# Reading a Bacterial SH3b Surface, One Substitution at a Time

E92 is the residue to find first on this target. It is an acidic side chain in an exposed loop, followed directly by L93, Y94, I95, P96 and S97, so a negative charge sits beside a greasy, partly aromatic strip. A binder here has to satisfy both. The target is an SH3b domain-containing protein from Phreatobacter, and the sequence below may be only one domain of it.

Target: MTRLPSHARRTALAAAVCALMGAASPAHAINAVCEVLPTSDGFAALRAGPSTDARLIARMKTGHSVHLRARNQGEVIRSGPWTQVIYWPNGELYIPSQPEFRTGQIGWVAQRLIGDCG

The binder is an antibody Fv, a VH and a VL domain. In the starting model, VH K56 formed a salt bridge with E92, VH V52 packed against L93 and I95, and VL Y37 and L97 rested on P96. VL N58 reached a separate patch around N72 and Q73. Residues are numbered sequentially along each chain, not by an antibody scheme.

Starting design: VH: QVQLKESGPGLVAPSQSLSITCTVSGFSITKSIFSWIRQPPGKGLEWLGVIVGKIKVYYNSAFLSRLSISKDNSKSQVFLKMNSLQTDDTAIYYCVRQEGSGRGVWGAGTTVTVSS VL: DVLMTQTPLSLPVSLGDQASISCRSSQSLLLGDGNNYLEWYLQKPGQSPQLLIYKGSNRASGVPDRFSGSGSGTDFTLKINRVEAEDLGLYYCFQILHLPWTFGGGTKLEIK

Predicted starting complex, target first:
């Protein structure tokens, strides 16, 4: 069973973190709901992994909501310039109390394409 | 930092309506989740309702149709209205911003006294 | 409505003691995402409640490590390893999974 992507990612992440931390998204978000920012194509890609080569899950239109995913310690789940989010079709927003919350699509989006978190 | 400040009428006569404004600073409220919670004197906390995102509102059914929660994103304000006040509606009323991870940020609260 | 039962209602302690507060939910607070939607709050005299623990076991930012939350599903515990004077007040558990969201009845932590 080949598991080396995690080691390569850790090494690459350490180097990328040094380069990107000063300009990137906050390491600890106060608000967990963000908005897809304007792009030239009118959407941000939701992907199955933290890579432009990963399978496309959805095209999230500008202005749609995404729900940031966090570890048990409250830290946003990130991989280099990617952050993990939950997205519902048409940019809907659900809370855990709603059955629809569990239908959210979990995936990765480039951090620079989301903002206005709050 | 995120700050929440409630502003209400202080004293209200029975059978009248209550309006409280929560003014939010430090972030945009457009996609945020807000609860209203109250605490009667010497008693515990009671959850009144939540507004989710733009327009979804869920109320505690114990207050039936007496409650209305809304917000104005352009003014960074969240509103609570409550009709048909009685003396047992006397309480401190809190505005609470819910994070997507369930971590709440609370205002200082505003005291509303219902008395003739 | 989900009933949240806190015990004890009053917990007299000496400074430096360990304190333990129980919260029991009439329905499971564990969602299929692996999270428990249970919070603990401290309300100091004259103040608004402040978050101590979220998702059952995670300390909020700035909360001292003498506070810990444990449990899952229906049974949750807040522990204070060494009670300090600033820890005195009312403790509430709060479930945010089932509408309407509901609080426990509170536990008053006070000096003997």
């Amino acid at each position: 069973m080949t598991r080396l992507p995690s080691h390569a990612r850790r090494t690459a992440l350490a180097a990328a973190v040094c380069a990107l931390m000063g300009a990137a998204s906050p390491a600890h978000a106060i608000n967990a709901v963000c908005e897809v920012l304007p792009t030239s194509d009118g959407f941000a890609a939701l992907r199955a992994g933290p890579s432009t080569d990963a399978r496309l899950i959805a095209r999230m239109k500008t202005g749609h909501s995404v729900h940031l995913r966090a570890r048990n310690q409250g830290e946003v789940i990130r991989s280099g310039p990617w952050t993990q989010v939950i997205y519902w079709p048409n940019g809907e927003l659900y809370i855990p109390s709603q059955p629809e919350f569990r239908t959210g699509q979990i995936g990765w989006v480039a951090q620079r394409l989301i903002g206005d978190c709050g | 930092q995120v700050q929440l400040k409630e502003s209400g009428p202080g004293l209200v006569a029975p059978s009248q309506s209550l309006s409280i404004t929560c003014t939010v600073s430090g972030f945009s409220i457009t996609k945020s989740i807000f609860s209203w919670i109250r605490q009667p004197p010497g008693k515990g906390l009671e959850w009144l309702g939540v507004i989710v995102g733009k327009i979804k509102v869920y109320y505690n059914s114990a207050f039936l149709s007496r409650l209305s929660i809304s917000k104005d994103n352009s003014k960074s304000q969240v509103f609570l209205k409550m009709n048909s006040l009685q003396t047992d509606d006397t309480a401190i009323y809190y505005c609470v911003r819910q994070e997507g991870s369930g971590r709440g940020v609370w205002g200082a609260g505003t005291t509303v006294t219902v008395s003739s | 409505d989900v009933l949240m039962t806190q015990t004890p209602l009053s917990l007299p302690v000496s400074l430096g003691d360990q304190a333990s507060i129980s919260c029991r939910s009439s329905q499971s607070l564990l969602l299929g995402d692996g999270n428990n939607y249970l919070e603990w709050y401290l309300q100091k005299p004259g103040q608004s409640p402040q978050l101590l623990i979220y998702k059952g076991s995670n300390r909020a930012s700035g909360v001292p490590d003498r506070f810990s939350g444990s449990g899952s599903g229906t049974d949750f515990t807040l522990k204070i390893n060494r009670v300090e004077a600033e820890d005195l007040g009312l403790y509430y558990c709060f479930q945010i999974l089932h509408l309407p969201w509901t609080f426990g009845g509170g536990t008053k932590l006070e000096i003997k």

The structures and the direction of every change in binding were computed, and none has been checked by measurement.

## The VL edge and the E92 corner

The first trial paired two VL substitutions, N58S in CDR-L2 and L99R in CDR-L3. In the starting design, the N58 side chain hydrogen-bonded to the backbone of target N72 and Q73 and packed on N72, while L99 packed on target S97. Next to the starting design, the N58S/L99R variant was predicted to bind the target far worse. Neither new side chain could be placed with confidence, so their contacts can't be read. Serine is shorter than asparagine, and arginine brings bulk and charge where leucine had neither; either change could have hurt, and this trial can't separate them.

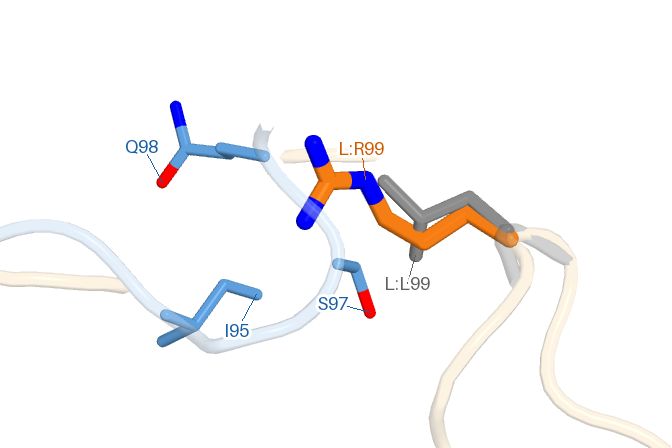
Close-up of VL L99R laid onto the earlier design's pose, with the old side chain in gray, the new one in orange and target residues I95, S97 and Q98 in blue. Dashes in these pictures mark polar contacts in a single prediction; only those that persist from model to model count as bonds in the text.

Trial 2 turned to VH K56R in CDR-H2. K56 made the salt bridge with target E92 and also hydrogen-bonded to the backbone of L93. In the K56R variant, recognition of the target was predicted to be about equal to that of the best design so far, still the starting one, which was kept. R56 held both of those interactions and added packing on target Y94, while VH F27 lost its contact with G118. The likely reason for the tie is that arginine keeps the positive charge that E92 pairs with.

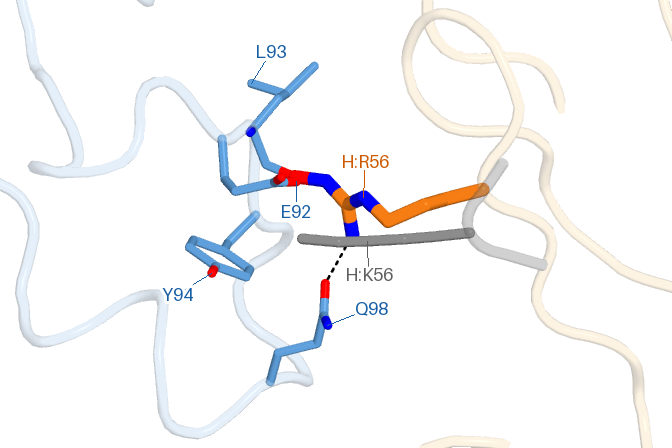
Close-up of VH K56R beside target residues E92, L93, Y94 and Q98.

## Along CDR-H3 and into CDR-L1

Trial 3 was VH S101T, in CDR-H3. S101 had no steady contact with the target. Here's what S101T was predicted to do to this binder: it kept affinity about the same, and the starting design stayed in place. T101 made no steady contact either. The modelled pose shifted a little, and VL N58 lost its hydrogen bond to the backbone of Q73. Serine and threonine are both small and polar, so a small effect is unsurprising.

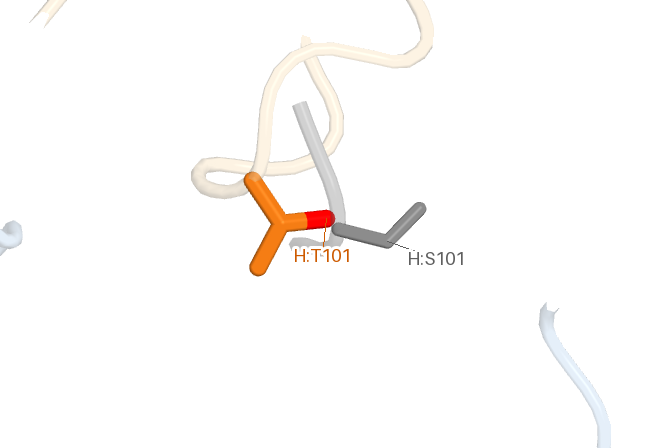
Close-up of VH S101T, with the old binder laid onto the new pose and no target residue close enough to be drawn.

Trial 4 stayed in the same loop with VH R103N. R103 came only loosely near target H28 and I30. With R103N assessed, the binder was predicted to outperform the starting design, and R103N was carried forward. The contacts don't explain why. N103 made no steady contact of its own in this model, and two contacts elsewhere disappeared: VH F27 with G118 and VL L31 with R102.

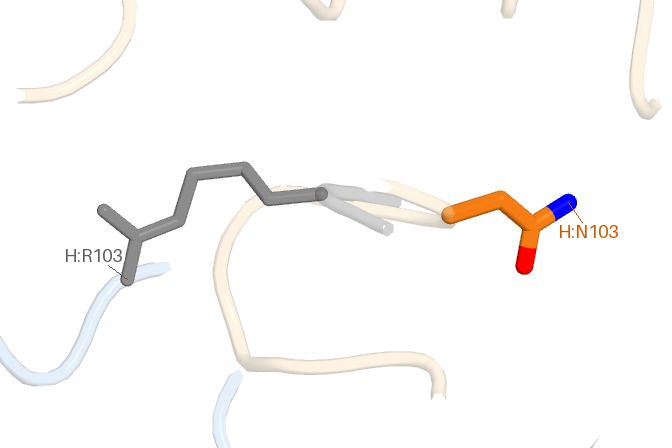
Close-up of VH R103N, with the old binder laid onto the new pose and no target residue close enough to be drawn.

Trial 5 moved to CDR-L1 with VL D33T. D33 sat loosely near target R69 and F101. Variant D33T, modelled against the target, came out with a predicted loss in affinity, so the best design so far remained the one with R103N. T33 could not be placed with confidence. One plausible reason is charge: aspartate is negative and R69 positive, and threonine gives up that attraction.

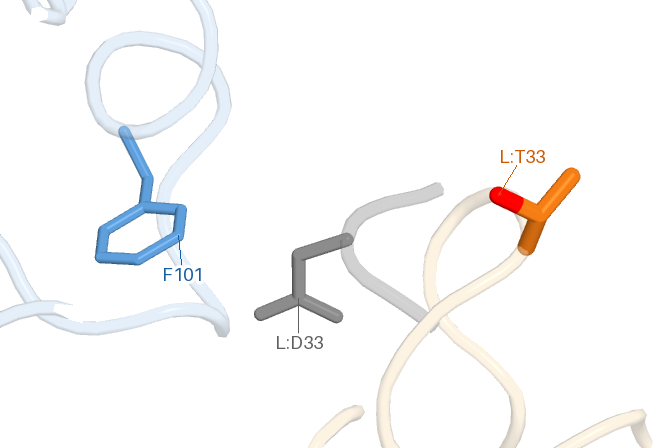
Close-up of VL D33T laid onto the earlier design's pose, with target residue F101 drawn.

Trial 6 returned to CDR-H3 with VH G100F. G100, which has no side chain, lay loosely near target I30, N31 and A32. The short version for G100F: likely better binding, by prediction, and it joined R103N in the best design so far. F100 packed on target I95 and P96. The pose shifted too, so that VH F27 met G118, VH Y58 packed on I95 and VH N103 packed on I30. There were costs: K56 lost its salt bridge with E92, and VL N58 lost its hydrogen bond to the backbone of Q73. The gain probably reflects a large aromatic ring covering a hydrophobic patch that glycine left bare.

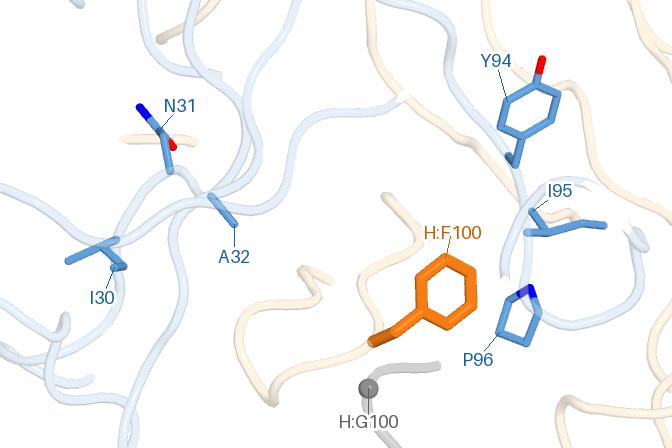
Close-up of VH G100F beside target residues I30, N31, A32, Y94, I95 and P96.

## CDR-H2, CDR-L2 and the far end of CDR-H3

Trial 7 combined VH Y58G in CDR-H2 with VL R59L in CDR-L2. Y58 packed on target I95 and Q98 and hydrogen-bonded to Q98. R59 worked through its backbone, which hydrogen-bonded to N72 and to the backbone of Q73. Next to the best design so far, the Y58G/R59L variant was predicted to bind the target worse, and it was set aside. Neither new residue kept a steady contact. As the pose shifted, VH V57 packed on Q98, VL N58 packed on Q73 and the VL I96 backbone hydrogen-bonded to S97, but K56 lost its hydrogen bond to the backbone of L93, L31 lost R102 and Y37 lost F101. Glycine has nothing to replace tyrosine's ring and hydroxyl, which may be part of the loss, though the two substitutions weren't tested apart.

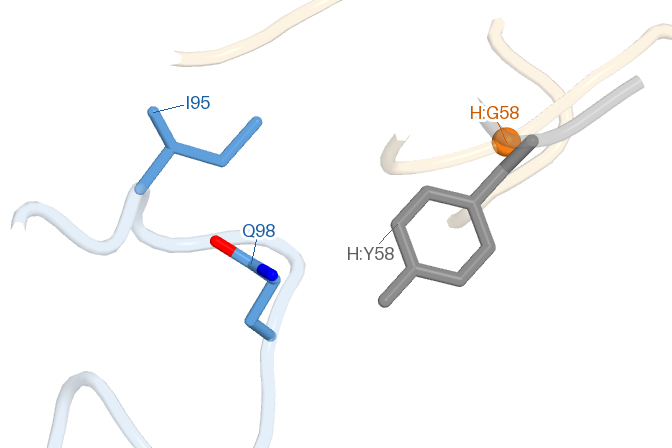
Close-up of VH Y58G beside target residues I95 and Q98.

Trial 8 was VH G104S, near the end of CDR-H3. G104 had no steady contact with the target. In the G104S variant, recognition of the target was predicted to be improved over the best design so far, and the serine was kept alongside R103N and G100F. S104 itself came only loosely near target A29. Elsewhere, VH V2 packed on G118 and VH F27 on V33 and C117, while K56 lost its hydrogen bond to the L93 backbone, N103 its packing on I30, and VL Y54 its hydrogen bond to the R71 backbone. With contacts both won and lost, the reason for the gain stays unclear.

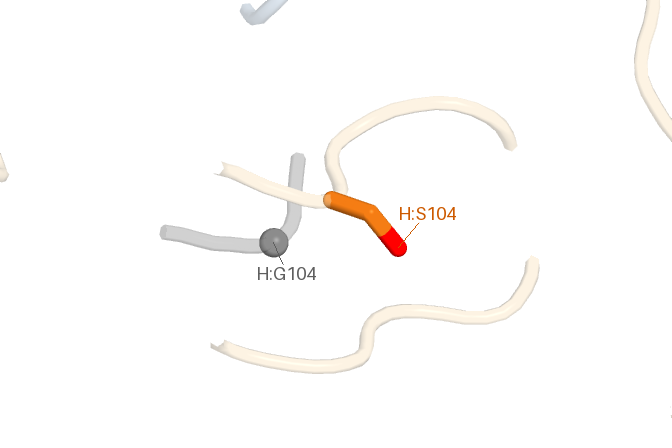
Close-up of VH G104S, with no target residue close enough to be drawn.

## CDR-L3 against S97, CDR-H1 against E35

Trial 9 came back to CDR-L3 with VL L99F. L99 now packed on target I95 and S97. Here's what L99F was predicted to do to this binder: it lowered affinity by a large margin, and L99 was retained. F99 still packed on S97 but no longer on I95. VL L31 gained packing on P96 and the I96 backbone a hydrogen bond to S97, while the contacts of V2 with G118 and of F27 with V33 and C117 vanished. Phenylalanine is bulkier than leucine, and the space beside S97 may not accommodate it well.

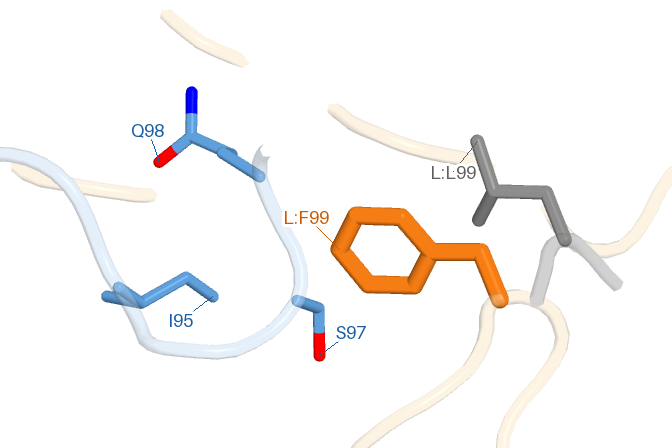
Close-up of VL L99F beside target residues I95, S97 and Q98.

Trial 10 made two substitutions, VH K31N in CDR-H1 and VL W101E in CDR-L3. K31 hovered near target E35, S65 and L93 without a firm contact. W101 packed on I95 and hydrogen-bonded to S97. With K31N/W101E assessed, the binder was predicted to outperform the best design so far, and both substitutions were carried forward. N31 hydrogen-bonded to E35 and S65, while E101 was left only loosely near I95 and S97. K56 regained its salt bridge with E92 and its hydrogen bond to the L93 backbone, and VH R97 hydrogen-bonded to the backbone of I30. V2 lost G118, and F27 lost V33 and C117. Asparagine's polar side chain suits polar E35 and S65, which may have helped, but the trial doesn't show which substitution mattered.

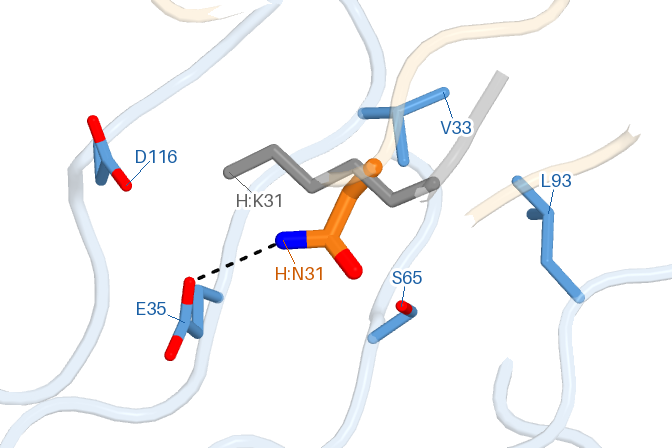
Close-up of VH K31N beside target residues V33, E35, S65, L93 and D116.

Trial 11 tested the same CDR-H1 position again, with VH N31R replacing the asparagine that held E35 and S65. Variant N31R, modelled against the target, showed roughly no change in predicted affinity, so N31 stayed. R31 made many more contacts: a salt bridge with E35, hydrogen bonds to S65 and to the backbone of G63, and packing on V33, E35 and S65. Opposite charges explain the salt bridge; the contacts don't explain why so much extra brought no clear gain.

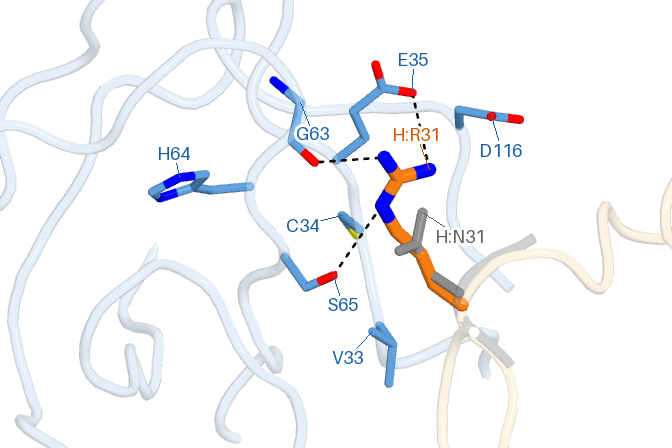
Close-up of VH N31R beside target residues V33, C34, E35, G63, H64, S65 and D116.

Trial 12 was VL L99Q, at the position where leucine packed on target S97. The short version for L99Q: likely little or no change in binding, by prediction, and the leucine was kept. Q99 packed on S97 and also hydrogen-bonded to it. VH S28 picked up packing on D116 and a backbone-to-backbone hydrogen bond with C117, while VH F100 lost I86. Glutamine is not far from leucine in size and can pair with serine's hydroxyl, which may be why it was tolerated.

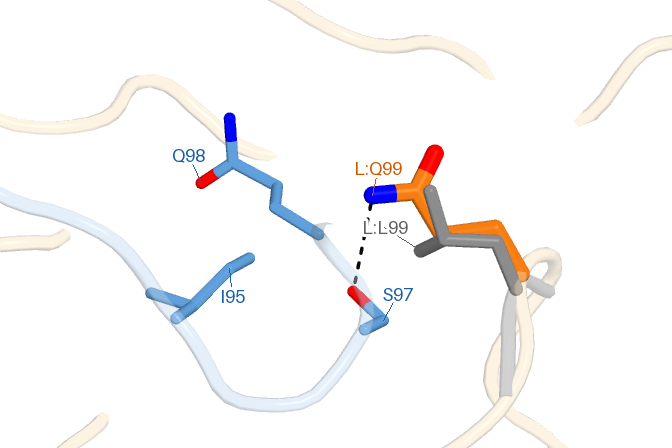
Close-up of VL L99Q beside target residues I95, S97 and Q98.

## The aromatic pocket and the A29–I30 loop

Trial 13 paired VH F100D in CDR-H3 with VL I96V in CDR-L3. By now F100 packed on target H67, I86, W88, P96 and F101, and the I96 backbone hydrogen-bonded to the backbone of S97. Next to the best design so far, the F100D/I96V variant was predicted to bind the target worse, and neither substitution was kept. D100 packed only on P96, and V96 was left loosely near P96 and S97. VL Y54 gained a hydrogen bond to the R71 backbone, while N103 lost A29 and VL S61 lost H28. A small, charged aspartate is a poor stand-in for an aromatic ring among hydrophobic and aromatic neighbors, though I96V may have contributed.

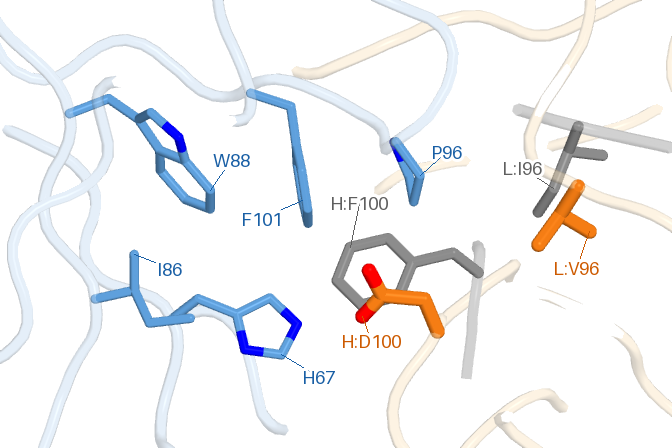
Close-up of VH F100D and VL I96V beside target residues H67, I86, W88, P96 and F101.

Trial 14 was VH N103K. N103 packed on target A29 and I30 and hydrogen-bonded to the backbone of I30. In the N103K variant, recognition of the target was predicted to be about equal to that of the best design so far, and N103 stayed. K103 packed on I30 and G74 and hydrogen-bonded to the backbone of N31 and G74. The pose shifted: V2 packed on A27 and I30 and F27 on I30, while R97 lost N31 and G118, and S61 lost H28. New contacts seem to have roughly offset the old.

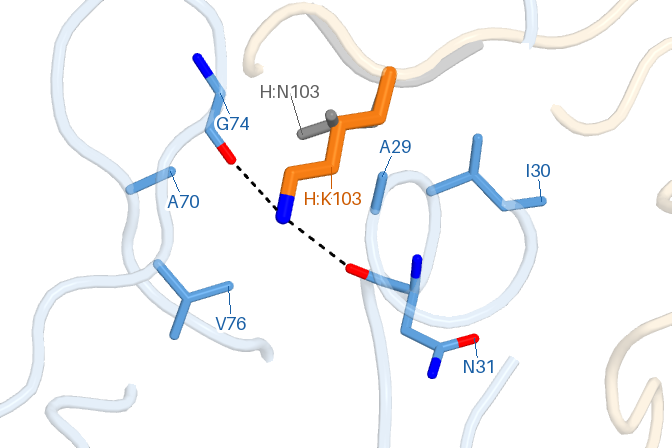
Close-up of VH N103K, with the old binder laid onto the new pose and target residues A29, I30, N31, A70, G74 and V76 drawn.

Trial 15 was VH S32A in CDR-H1, where S32 lay loosely near target G118. Here's what S32A was predicted to do to this binder: it kept affinity about the same, and S32 stayed. A32 packed on G118. Both side chains are small, so little was likely to change.

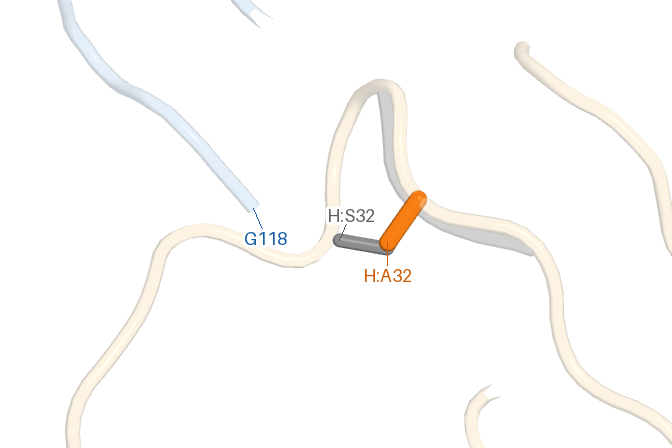
Close-up of VH S32A beside target residue G118.

The best design overall was therefore the one from trial 10, carrying VH K31N, G100F, R103N and G104S with VL W101E. It was predicted to bind far better than the starting design.

Final design: VH: QVQLKESGPGLVAPSQSLSITCTVSGFSITNSIFSWIRQPPGKGLEWLGVIVGKIKVYYNSAFLSRLSISKDNSKSQVFLKMNSLQTDDTAIYYCVRQEFSGNSVWGAGTTVTVSS VL: DVLMTQTPLSLPVSLGDQASISCRSSQSLLLGDGNNYLEWYLQKPGQSPQLLIYKGSNRASGVPDRFSGSGSGTDFTLKINRVEAEDLGLYYCFQILHLPETFGGGTKLEIK

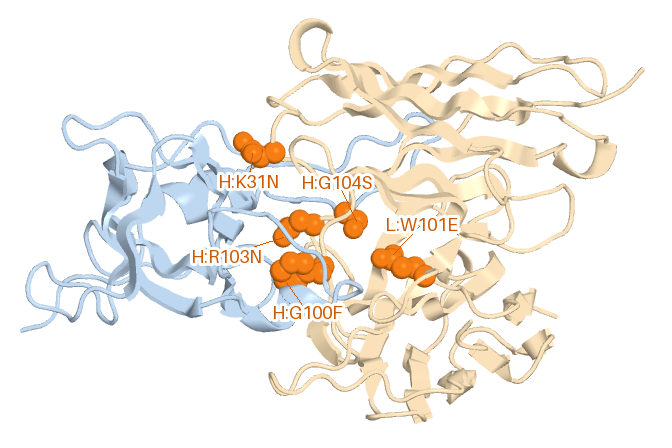
The whole final complex, with the target in pale blue, the binder in pale orange and the side chains that differ from the start shown as orange spheres.

## What this target wants from a binder

The predictions favor a large aromatic at VH 100, over target H67, I86, W88, P96 and F101. Phenylalanine improved on glycine there, and aspartate, tested together with I96V, did worse.

At VH 56 they favor a positive charge facing E92, from lysine or arginine alike, though one improved model did without that salt bridge. VH 31 suits a polar side chain that can reach E35 and S65. Asparagine and arginine scored alike, and the step from lysine to asparagine was never separated from W101E.

VL 99, against S97, calls for a side chain of moderate size. Leucine and glutamine were equivalent, phenylalanine was far worse, and arginine fared badly in company with N58S. It seems wise to keep VL D33, and also VH Y58 and VL R59, whose loss was tested only jointly.

VH 103 preferred asparagine to arginine, yet lysine matched asparagine, so positive charge alone isn't the problem. Serine at VH 104 helped for reasons the contacts don't reveal. More broadly, extra contacts did not reliably mean stronger predicted binding, so a longer contact list is a weak reason to choose a substitution here.